# Side-chain swaps in a minibinder for a bacterial AMP-dependent synthetase/ligase domain

The surface that the binder covers is made of short helices and adjoining loops, and it mixes nonpolar side chains with charged ones. It belongs to a bacterial AMP-dependent synthetase/ligase domain-containing protein. The binder is a 90-residue helical miniprotein that meets this target with its first two helices.

Target sequence: MRTGDLGHLDSEGYLYITGRVKEQYKLDIGEYIAPAPLEETLKLSAYIDQVMLYGFNRPNNVALIVAAMPAVEQYAKSNGISGSGESLLKESSIRDLFREELSVYGKDFKSFEHPQNFALLAEEWSIDNGLLTPTLKLKREVVEQKFKDLIESIYSE

Starting binder sequence: MSEEEVTREELEELLERAIEAVQRLKRIYYERLENGEATPELERLLEDTKKEVLEFVKLVKEAENPEDYNRIYRRYLGIVERFFERIERL

Computed backbone of the complex, before any changes:
């Protein structure tokens, strides 16, 4: 029974599935990415508060990650990593922690869905700073525009 | 007890609620941790809930047909309701 289950693409390449709009985008290798399932799964990590996958017309996904700073600070304290606050996000051991978390919580997703690189942020995304809608959904285009230089630097690494 | 057909959309909605439960537990846990008020019981509740929801994610990704949707939904409906009941008592 497929008549009520048909998908379609809009003019911007977003795929729609029956009765429900699902955001998807296409990598330049031709694979479709539905970012929300992986984004929601990644938020199960103790260390990830918010995340946006990005990869439209790019060779791979990357992620912008808002870190759960209380958890990161406790991790740093427990592991003898000096520093506090936002400066911890620059530590290589903290970056290694997040790489491991992405691997653990992404294990059931296809390899092309995984972010190949990421940036860590300390400032939350909110209605007040214009990055979430009143219903607490990501304004993806606004986040992309705000962090466009950061996103380009992630791909240049 | 009814054997009504569960749609994939209904199953996905239940999963979204399960993930919401984890997000609320994370917020509660780390707020209390920051204040020196986190307990081993709260930590275990968070970890157990995360493990259960990870399994739920895997099952939903593998689900292909209404029999799968019904089976998974029946398994998780009460579980997810209990997540929220436990949160309410915190």
């Amino acid at each position: 029974m497929r008549t009520g289950d048909l998908g379609h693409l809009d003019s911007e390449g977003y795929l729609y599935i029956t009765g429900r709009v699902k955001e998807q985008y296409k990598l330049d290798i031709g694979e479709y990415i539905a970012p929300a399932p992986l984004e929601e799964t990644l938020k199960l990590s103790a260390y990830i508060d918010q995340v946006m996958l990005y990869g439209f017309n790019r060779p791979n996904n990357v992620a912008l990650i808002v870190a759960a700073m209380p958890a990161v600070e406790q991790y740093a304290k427990s592991n003898g990593i000096s520093g506090s606050g936002e400066s911890l996000l620059k530590e290589s051991s903290i970056r290694d922690l997040f790489r491991e978390e992405l691997s653990v919580y992404g294990k059931d997703f296809k390899s092309f869905e995984h972010p190949q690189n990421f940036a860590l942020l300390a400032e939350e995304w909110s209605i007040d700073n214009g990055l979430l809608t009143p219903t607490l959904k990501l304004k993806r285009e606004v986040v992309e525009q705000k962090f466009k230089d950061l996103i380009e630097s992630i791909y240049s690494e | 007890m009814s054997e009504e057909e569960v749609t994939r959309e209904e199953l996905e909605e239940l999963l979204e609620r399960a993930i919401e439960a984890v997000q609320r537990l994370k917020r509660i846990y780390y707020e209390r941790l920051e204040n020196g008020e986190a307990t081993p019981e709260l930590e275990r509740l968070l970890e157990d809930t995360k493990k259960e929801v990870l399994e739920f994610v895997k099952l939903v990704k593998e689900a292909e047909n209404p029999e799968d949707y019904n089976r998974i939904y029946r398994r998780y409906l009460g579980i997810v309701e209990r997540f929220f009941e436990r949160i309410e008592r915190l």

All structures and outcomes here are computed, so each verdict reflects a prediction and not an assay. Each variant is built on, and compared with, the template, meaning the best design up to that point.

## Helix 1 and the target surface from K22 to P70

The first variant swaps E to H at position 12 and I to D at position 19. Binder E12 only grazes target K22, while I19 rests against target E40. Carrying these swaps, the modelled complex appears less stable than the starting one, which remains the template. H12 makes no lasting contact. D19 forms a salt bridge with target K43 but also sits close to target E40, and the binder shifts its pose. Repulsion between the two carboxylates may outweigh the new bridge, although the swaps are not tested separately.

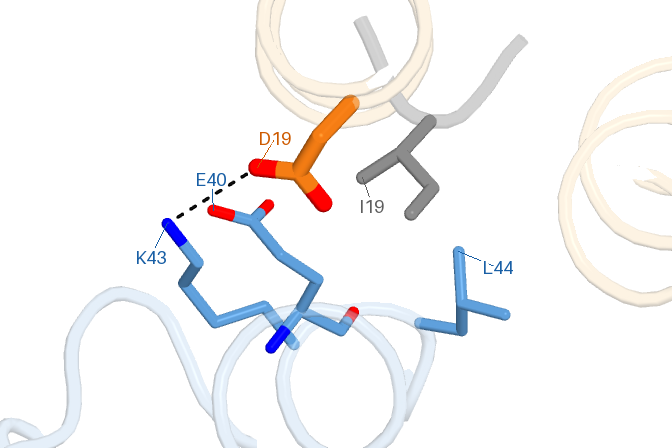
The I to D swap at binder position 19, with the old side chain in gray, the new one in orange, and target E40, K43 and L44 in blue. Only one of the repeated predictions is pictured each time, with dashes for its possible hydrogen bonds; the text goes by what most predictions agree on, which may be fewer bonds.

The next variant has I to F at position 19 and Y to F at position 30. Binder I19 touches target E40, and Y30 lies against target A46, P70 and A71. The binder with both swaps is predicted to bind far more avidly, and it becomes the template. F19 reaches across target E40, T41 and L44, while F30 contacts target A46, A68 and A71. Binder Q23 now hydrogen-bonds to the backbone of target K43. The wider nonpolar cover from F19 is a plausible cause, but the gain belongs to the pair.

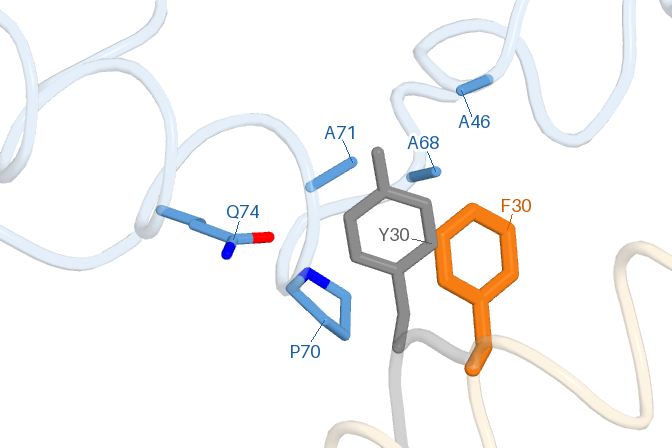
The Y to F swap at binder position 30, with target A46, A68, P70, A71 and Q74.

Near the start of helix 1, E goes to G at position 9 and E to Q at position 13. Binder E9 has a salt bridge with target K22, and E13 has no regular partner. Once these swaps are in the sequence, predicted affinity is essentially unchanged, and the template stays. Neither new residue holds a target contact. The lost bridge seems to be worth little, as is common for ion pairs at a solvent-exposed edge.

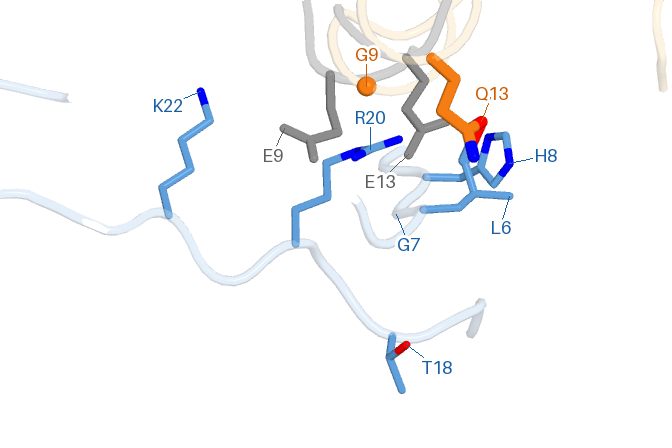
The E to G swap at binder position 9 and E to Q at 13, with target residues including T18, R20 and K22.

Another variant combines E to W at position 16 with V to I at position 53, on helix 2. Binder E16 pairs with target R20, and V53 touches target L44. Carrying these swaps, the modelled complex appears as stable as the template, so neither is kept. W16 lies against target R20 and E40, perhaps making up in surface contact what it loses in charge pairing. I53 meets target L44 as valine does.

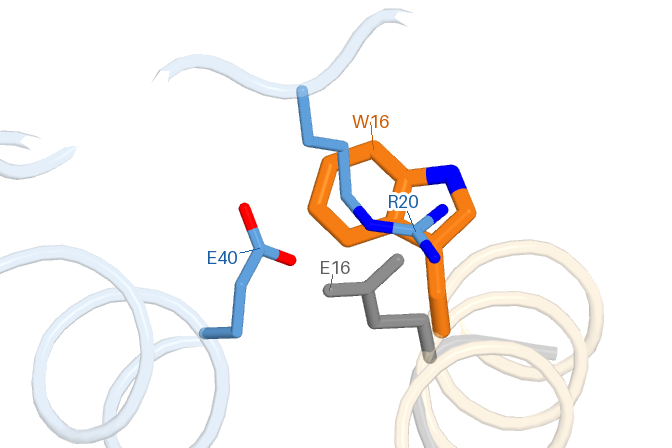
The E to W swap at binder position 16, with target R20 and E40.

## Helix 2 along target L44, Y105 and F109

On helix 2, K goes to R at position 50 and K to L at position 61. Binder K50 touches and hydrogen-bonds to target Y105. K61 lies against target D108 and F109 and forms a salt bridge with target E113. The binder with these swaps is expected to bind more avidly, and it takes over as the template. R50 keeps the hydrogen bond and also leans on target L44, while L61 keeps the D108 and F109 contacts without the bridge. Arginine's broad end group and leucine's nonpolar fit to an aromatic ring could both help.

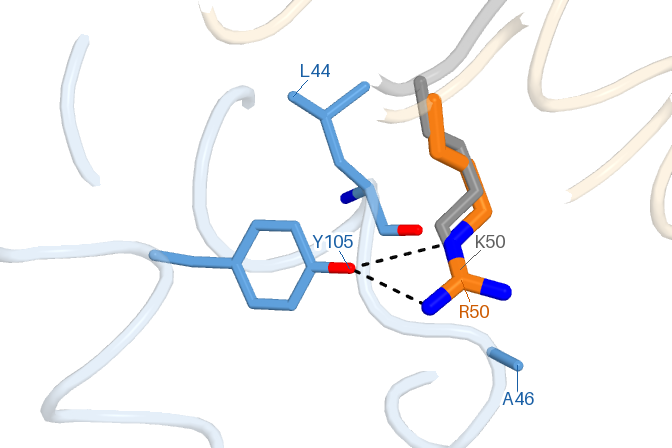
The K to R swap at binder position 50, with target L44, A46 and Y105.

The following variant has V to Y at position 53 and L to A at position 61. Binder V53 sits against target L44, and L61 against target D108 and F109. Once both swaps are in, predicted affinity is far lower, and the template is retained. The prediction yields no reliable arrangement of the complex, so new contacts cannot be read. Tyrosine may be too large for the space beside target L44, and alanine may be too short to reach target F109.

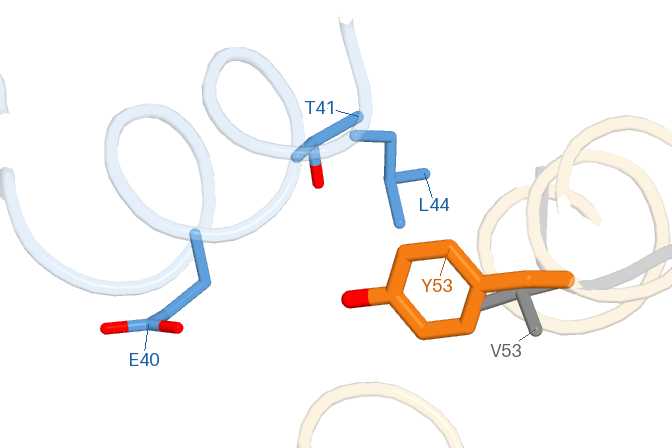
The V to Y swap at binder position 53, overlaid on the template's pose, with target E40, T41 and L44.

## The rim around target A46 and P70

Next come F to Y at position 30, which restores the starting residue, and L to F at position 46. Binder F30 contacts target A46, A68, P70 and A71, whereas L46 has no consistent contact. Carrying this pair, the modelled complex appears more stable, and the variant becomes the template. Y30 hydrogen-bonds to the backbone of target A46 while staying against target A68 and P70. Binder F46 reaches target A46, and binder R27 gains a salt bridge with target D49. Better enclosure of this target loop may explain the gain. It also suggests that the earlier large improvement owed more to F19 than to removing the hydroxyl at position 30.

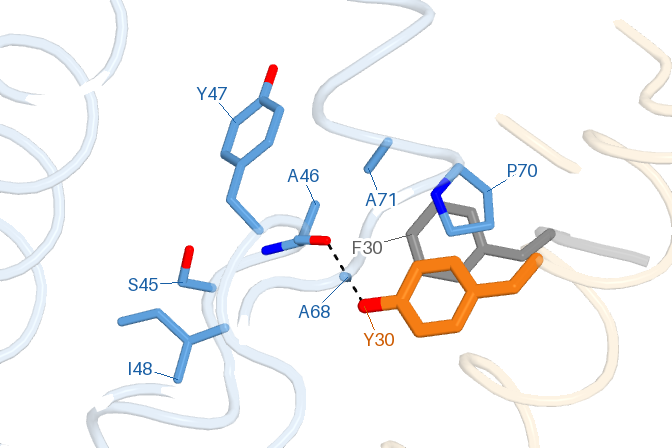
The F to Y swap at binder position 30, with target S45 to I48, A68, P70 and A71.

A further variant swaps E to I at position 34 and L to M at position 61. Binder E34 touches target P70, and L61 touches target D108 and F109. The binder with these swaps is predicted to bind about as avidly as the template, which stays. Both new residues keep the same partners, though binder V57 loses touch with target F109. Methionine seems a fair substitute for leucine here, and a nonpolar residue at position 34 brings no evident benefit.

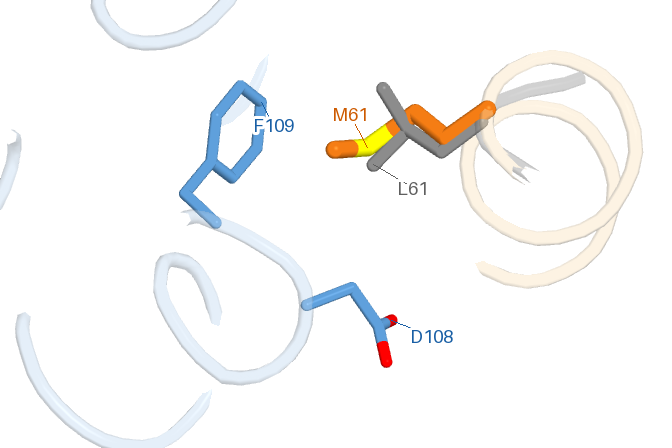
The L to M swap at binder position 61, with target D108 and F109.

## Target L44 and its surroundings

E to F at position 43 is paired with V to L at position 53. Binder E43 does not engage the target, and V53 contacts target L44. Once these swaps are in, predicted affinity is lower, and both are dropped. F43 finds no partner and L53 still meets target L44, so the contacts do not explain the loss. Leucine branches farther from the backbone than valine or isoleucine and may fit this spot less well.

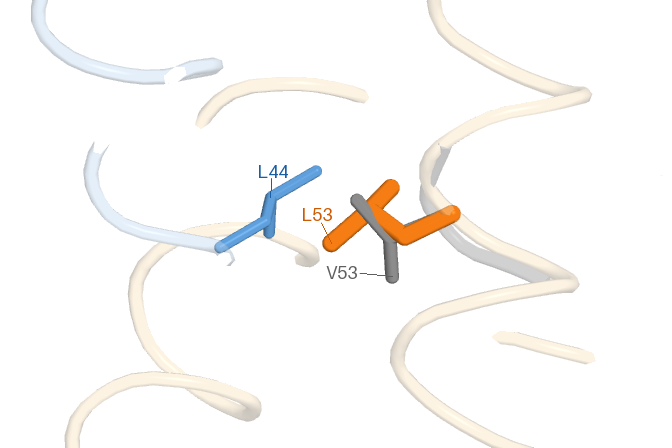
The V to L swap at binder position 53, with target L44.

Back on helix 1, K goes to R at position 26 and L to F at position 33. Binder K26 hydrogen-bonds to the backbone of target K43, S45 and I48, and L33 lies against target P70, A71 and Q74. Carrying these swaps, the modelled complex appears far less stable than the template, which is kept. R26 retains those backbone bonds and adds one to target A46, but F33 touches only target Q74. Binder Y30 loses its bond to target A46 and moves from target A68 toward A71, and the bridge from binder R27 to target D49 disappears. Either bulkier residue could be displacing its neighbors, and an added hydrogen bond does not appear to compensate.

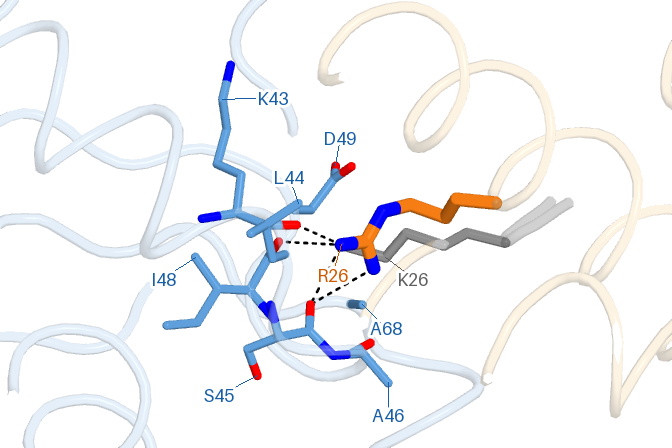
The K to R swap at binder position 26, with target K43 to A46, I48, D49 and A68.

The next pair is F to L at position 19 and V to L at position 53. Binder F19 spans target E40, T41 and L44, and V53 meets that same L44. The binder with both leucines is expected to bind less avidly, so the template stands. L19 touches only target L44, and L53 keeps valine's partner. Reduced cover of target E40 and T41 is a likely cost, but L53 has now appeared in two weaker variants and may contribute.

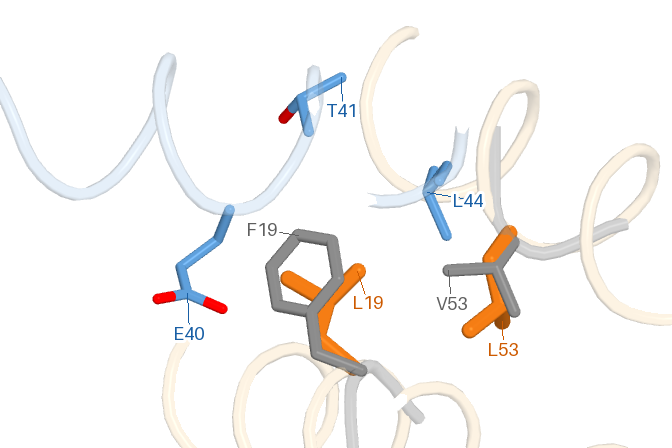
The F to L swap at binder position 19 and V to L at 53, with target E40, T41 and L44.

Another variant has R to L at position 50 and L to F at position 61. Binder R50 leans on target L44 and hydrogen-bonds to target Y105, while L61 contacts target D108 and F109. Once these swaps are in, predicted affinity is lower, and neither is adopted. L50 touches target L44 and A46 but cannot make the hydrogen bond. F61 keeps leucine's partners, yet binder V57 parts from target T41 and F109, and binder Q23 loses its bond to target K43. Binder K58 also comes near the like charge of target K107. The missing bond to Y105 or crowding by the new ring could be responsible.

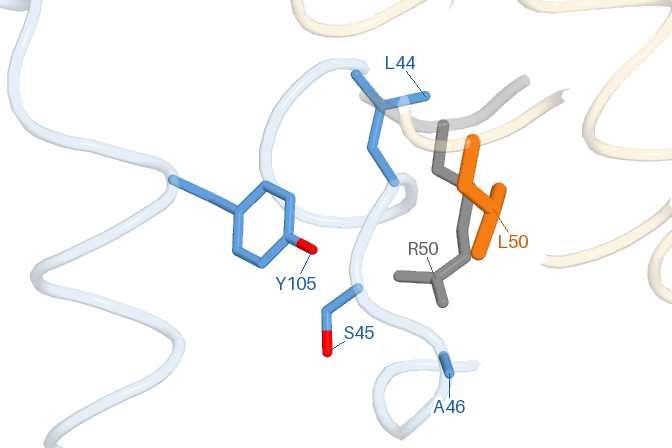
The R to L swap at binder position 50, with target L44, S45, A46 and Y105.

V to Y at position 53 is then combined with K to S at position 58. Binder V53 contacts target L44, and K58 lies against target D108. Carrying these swaps, the modelled complex appears far less stable, and the template is unchanged. No trustworthy pose emerges. Since this happens in both variants with Y53, each with a different companion swap, the bulky tyrosine is the likeliest cause.

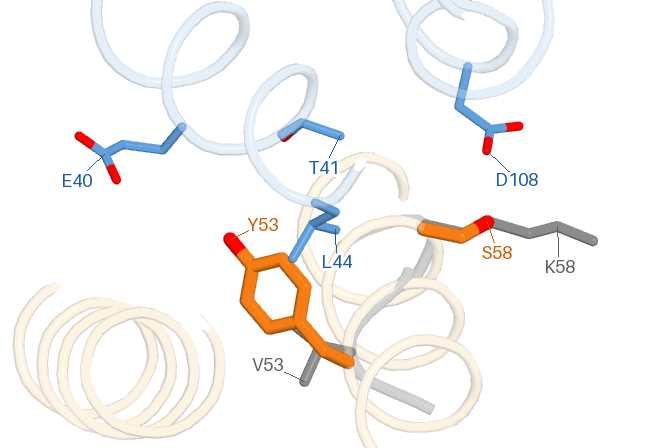
The V to Y swap at binder position 53 and K to S at 58, overlaid on the template's pose, with target E40, T41, L44 and D108.

The same sites next receive V to I at position 53 and K to R at position 58, where the old residues touch target L44 and D108, respectively. The binder with this pair is predicted to bind as avidly as the template, and the swaps are not carried forward. I53 and R58 keep those partners. Isoleucine, which like valine branches at the beta carbon, again seems tolerated, and arginine preserves the positive charge beside the target's aspartate.

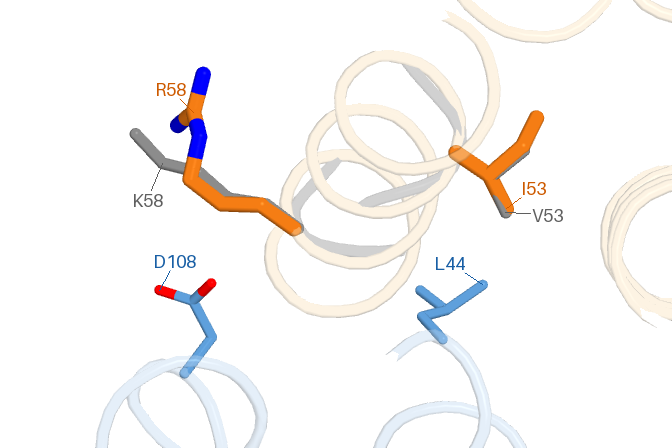
The V to I swap at binder position 53 and K to R at 58, with target L44 and D108.

On helix 1, F goes to N at position 19 and L to M at position 33. Binder F19 covers target E40, T41 and L44, and L33 covers target P70, A71 and Q74. Once these swaps are in, predicted affinity is lower, and the template holds. N19 only brushes target E40 and L44, and M33 keeps target P70 and Q74 but not A71. Every variant that removes F19 is weaker, which is consistent with a preference for a large nonpolar ring, although M33 may share in this loss.

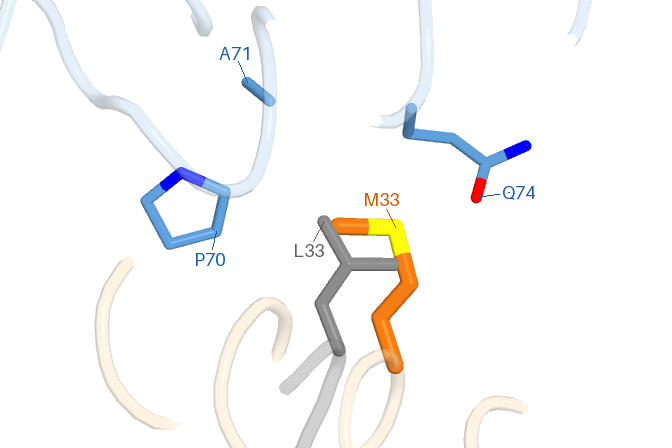
The L to M swap at binder position 33, with target P70, A71 and Q74.

## The P70 edge and the target backbone from K43 to I48

One variant swaps E to R at position 34 and I to K at position 79, on helix 3. Binder E34 touches target P70, and I79 makes no sustained contact. Carrying these swaps, the modelled complex appears as stable as the template, which stays. R34 still touches target P70, and K79 does not engage the target. Reversing the charge at position 34 probably matters little because its partner is uncharged.

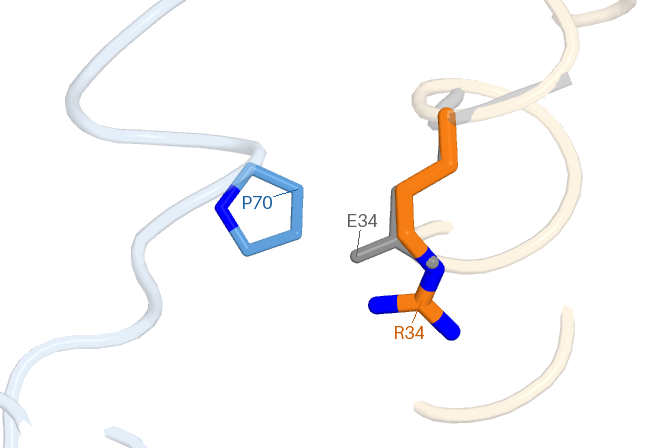
The E to R swap at binder position 34, with target P70.

E to R at position 34 also appears with A to V at position 38, in the loop after helix 1. Binder E34 again starts against target P70, while A38 has no regular partner. The binder with these swaps is expected to bind about as avidly as the template, and neither is kept. R34 stays at target P70, and V38 gains no contact. Binder R50 picks up a hydrogen bond to the backbone of target L44, without evident benefit. This edge appears to accept acidic, basic and nonpolar side chains alike.

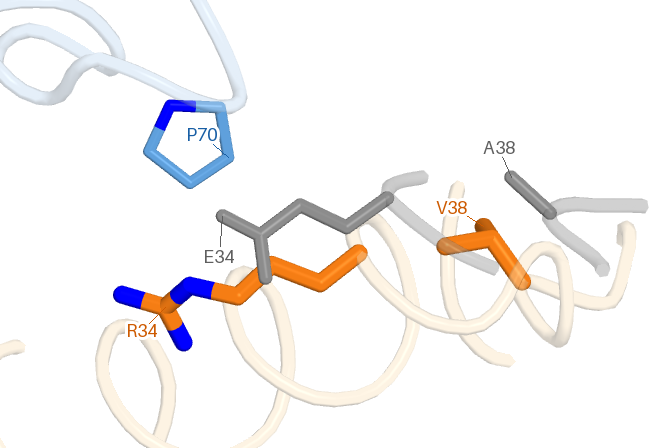
The E to R swap at binder position 34 and A to V at 38, with target P70.

A further variant has Q to Y at position 23 and K to E at position 26. Binder Q23 hydrogen-bonds to the backbone of target K43, and K26 to that of target K43, S45 and I48. Once these swaps are in, predicted affinity is far lower, and the template is retained. Y23 has no stable contact, and E26 only skims lysine's former partners. Backbone carbonyls at the end of a helix favor a positively charged hydrogen-bond donor, a role that glutamate cannot fill. That probably accounts for much of the loss, with the missing Q23 bond as another possible cost.

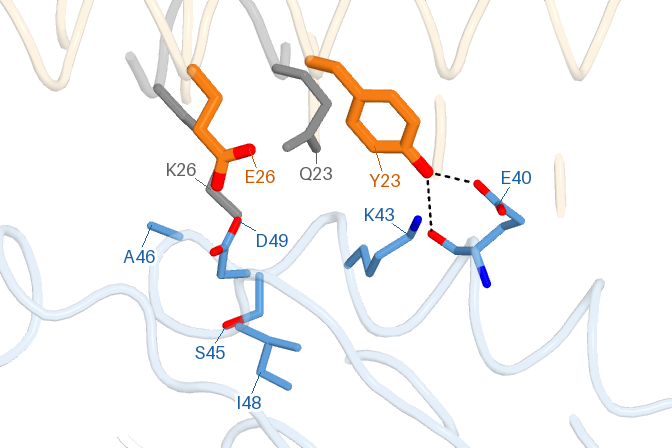
The K to E swap at binder position 26 and Q to Y at 23, with target E40, K43, S45, A46, I48 and D49.

## The interface as a whole

The best design overall is the template formed by F to Y at position 30 and L to F at position 46. It differs from the start by I to F at position 19, L to F at position 46, K to R at position 50 and K to L at position 61. It is predicted to bind far better than the starting design, and its interface is modelled with confidence.

Final binder sequence: MSEEEVTREELEELLERAFEAVQRLKRIYYERLENGEATPELERLFEDTRKEVLEFVKLVLEAENPEDYNRIYRRYLGIVERFFERIERL

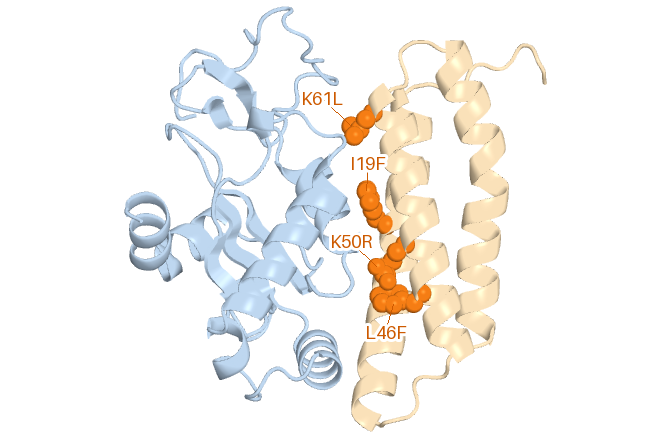
The whole final complex, with the target in pale blue, the binder in pale orange and the side chains that differ from the start as orange spheres.

The predictions favor a nonpolar collar around target L44, made of binder F19, V22, V53 and L54 together with the stem of R50. Position 19 does best with an aromatic ring that also covers target E40 and T41, and position 53 with a compact valine or isoleucine. Beside this collar, the favored polar anchors are binder K26 and Q23 on the target backbone, R50 on target Y105, and R27 on target D49. At one end, binder Y30, F46 and L33 cover the surface from target A46 to Q74. At the other, binder V57 and a leucine or methionine at position 61 cover target F109, with a basic residue at position 58 beside target D108.

Because the swaps come in pairs, the cautions about single positions are inferences. The predictions disfavor tyrosine at position 53 most clearly, and probably leucine there too. They also argue against smaller or polar residues at position 19, replacing K26 or L33, and giving up the hydrogen-bond donors at positions 23 and 50. Binder positions 9, 13, 16, 34, 38 and 79 appear to tolerate the swaps tried, with no predicted gain.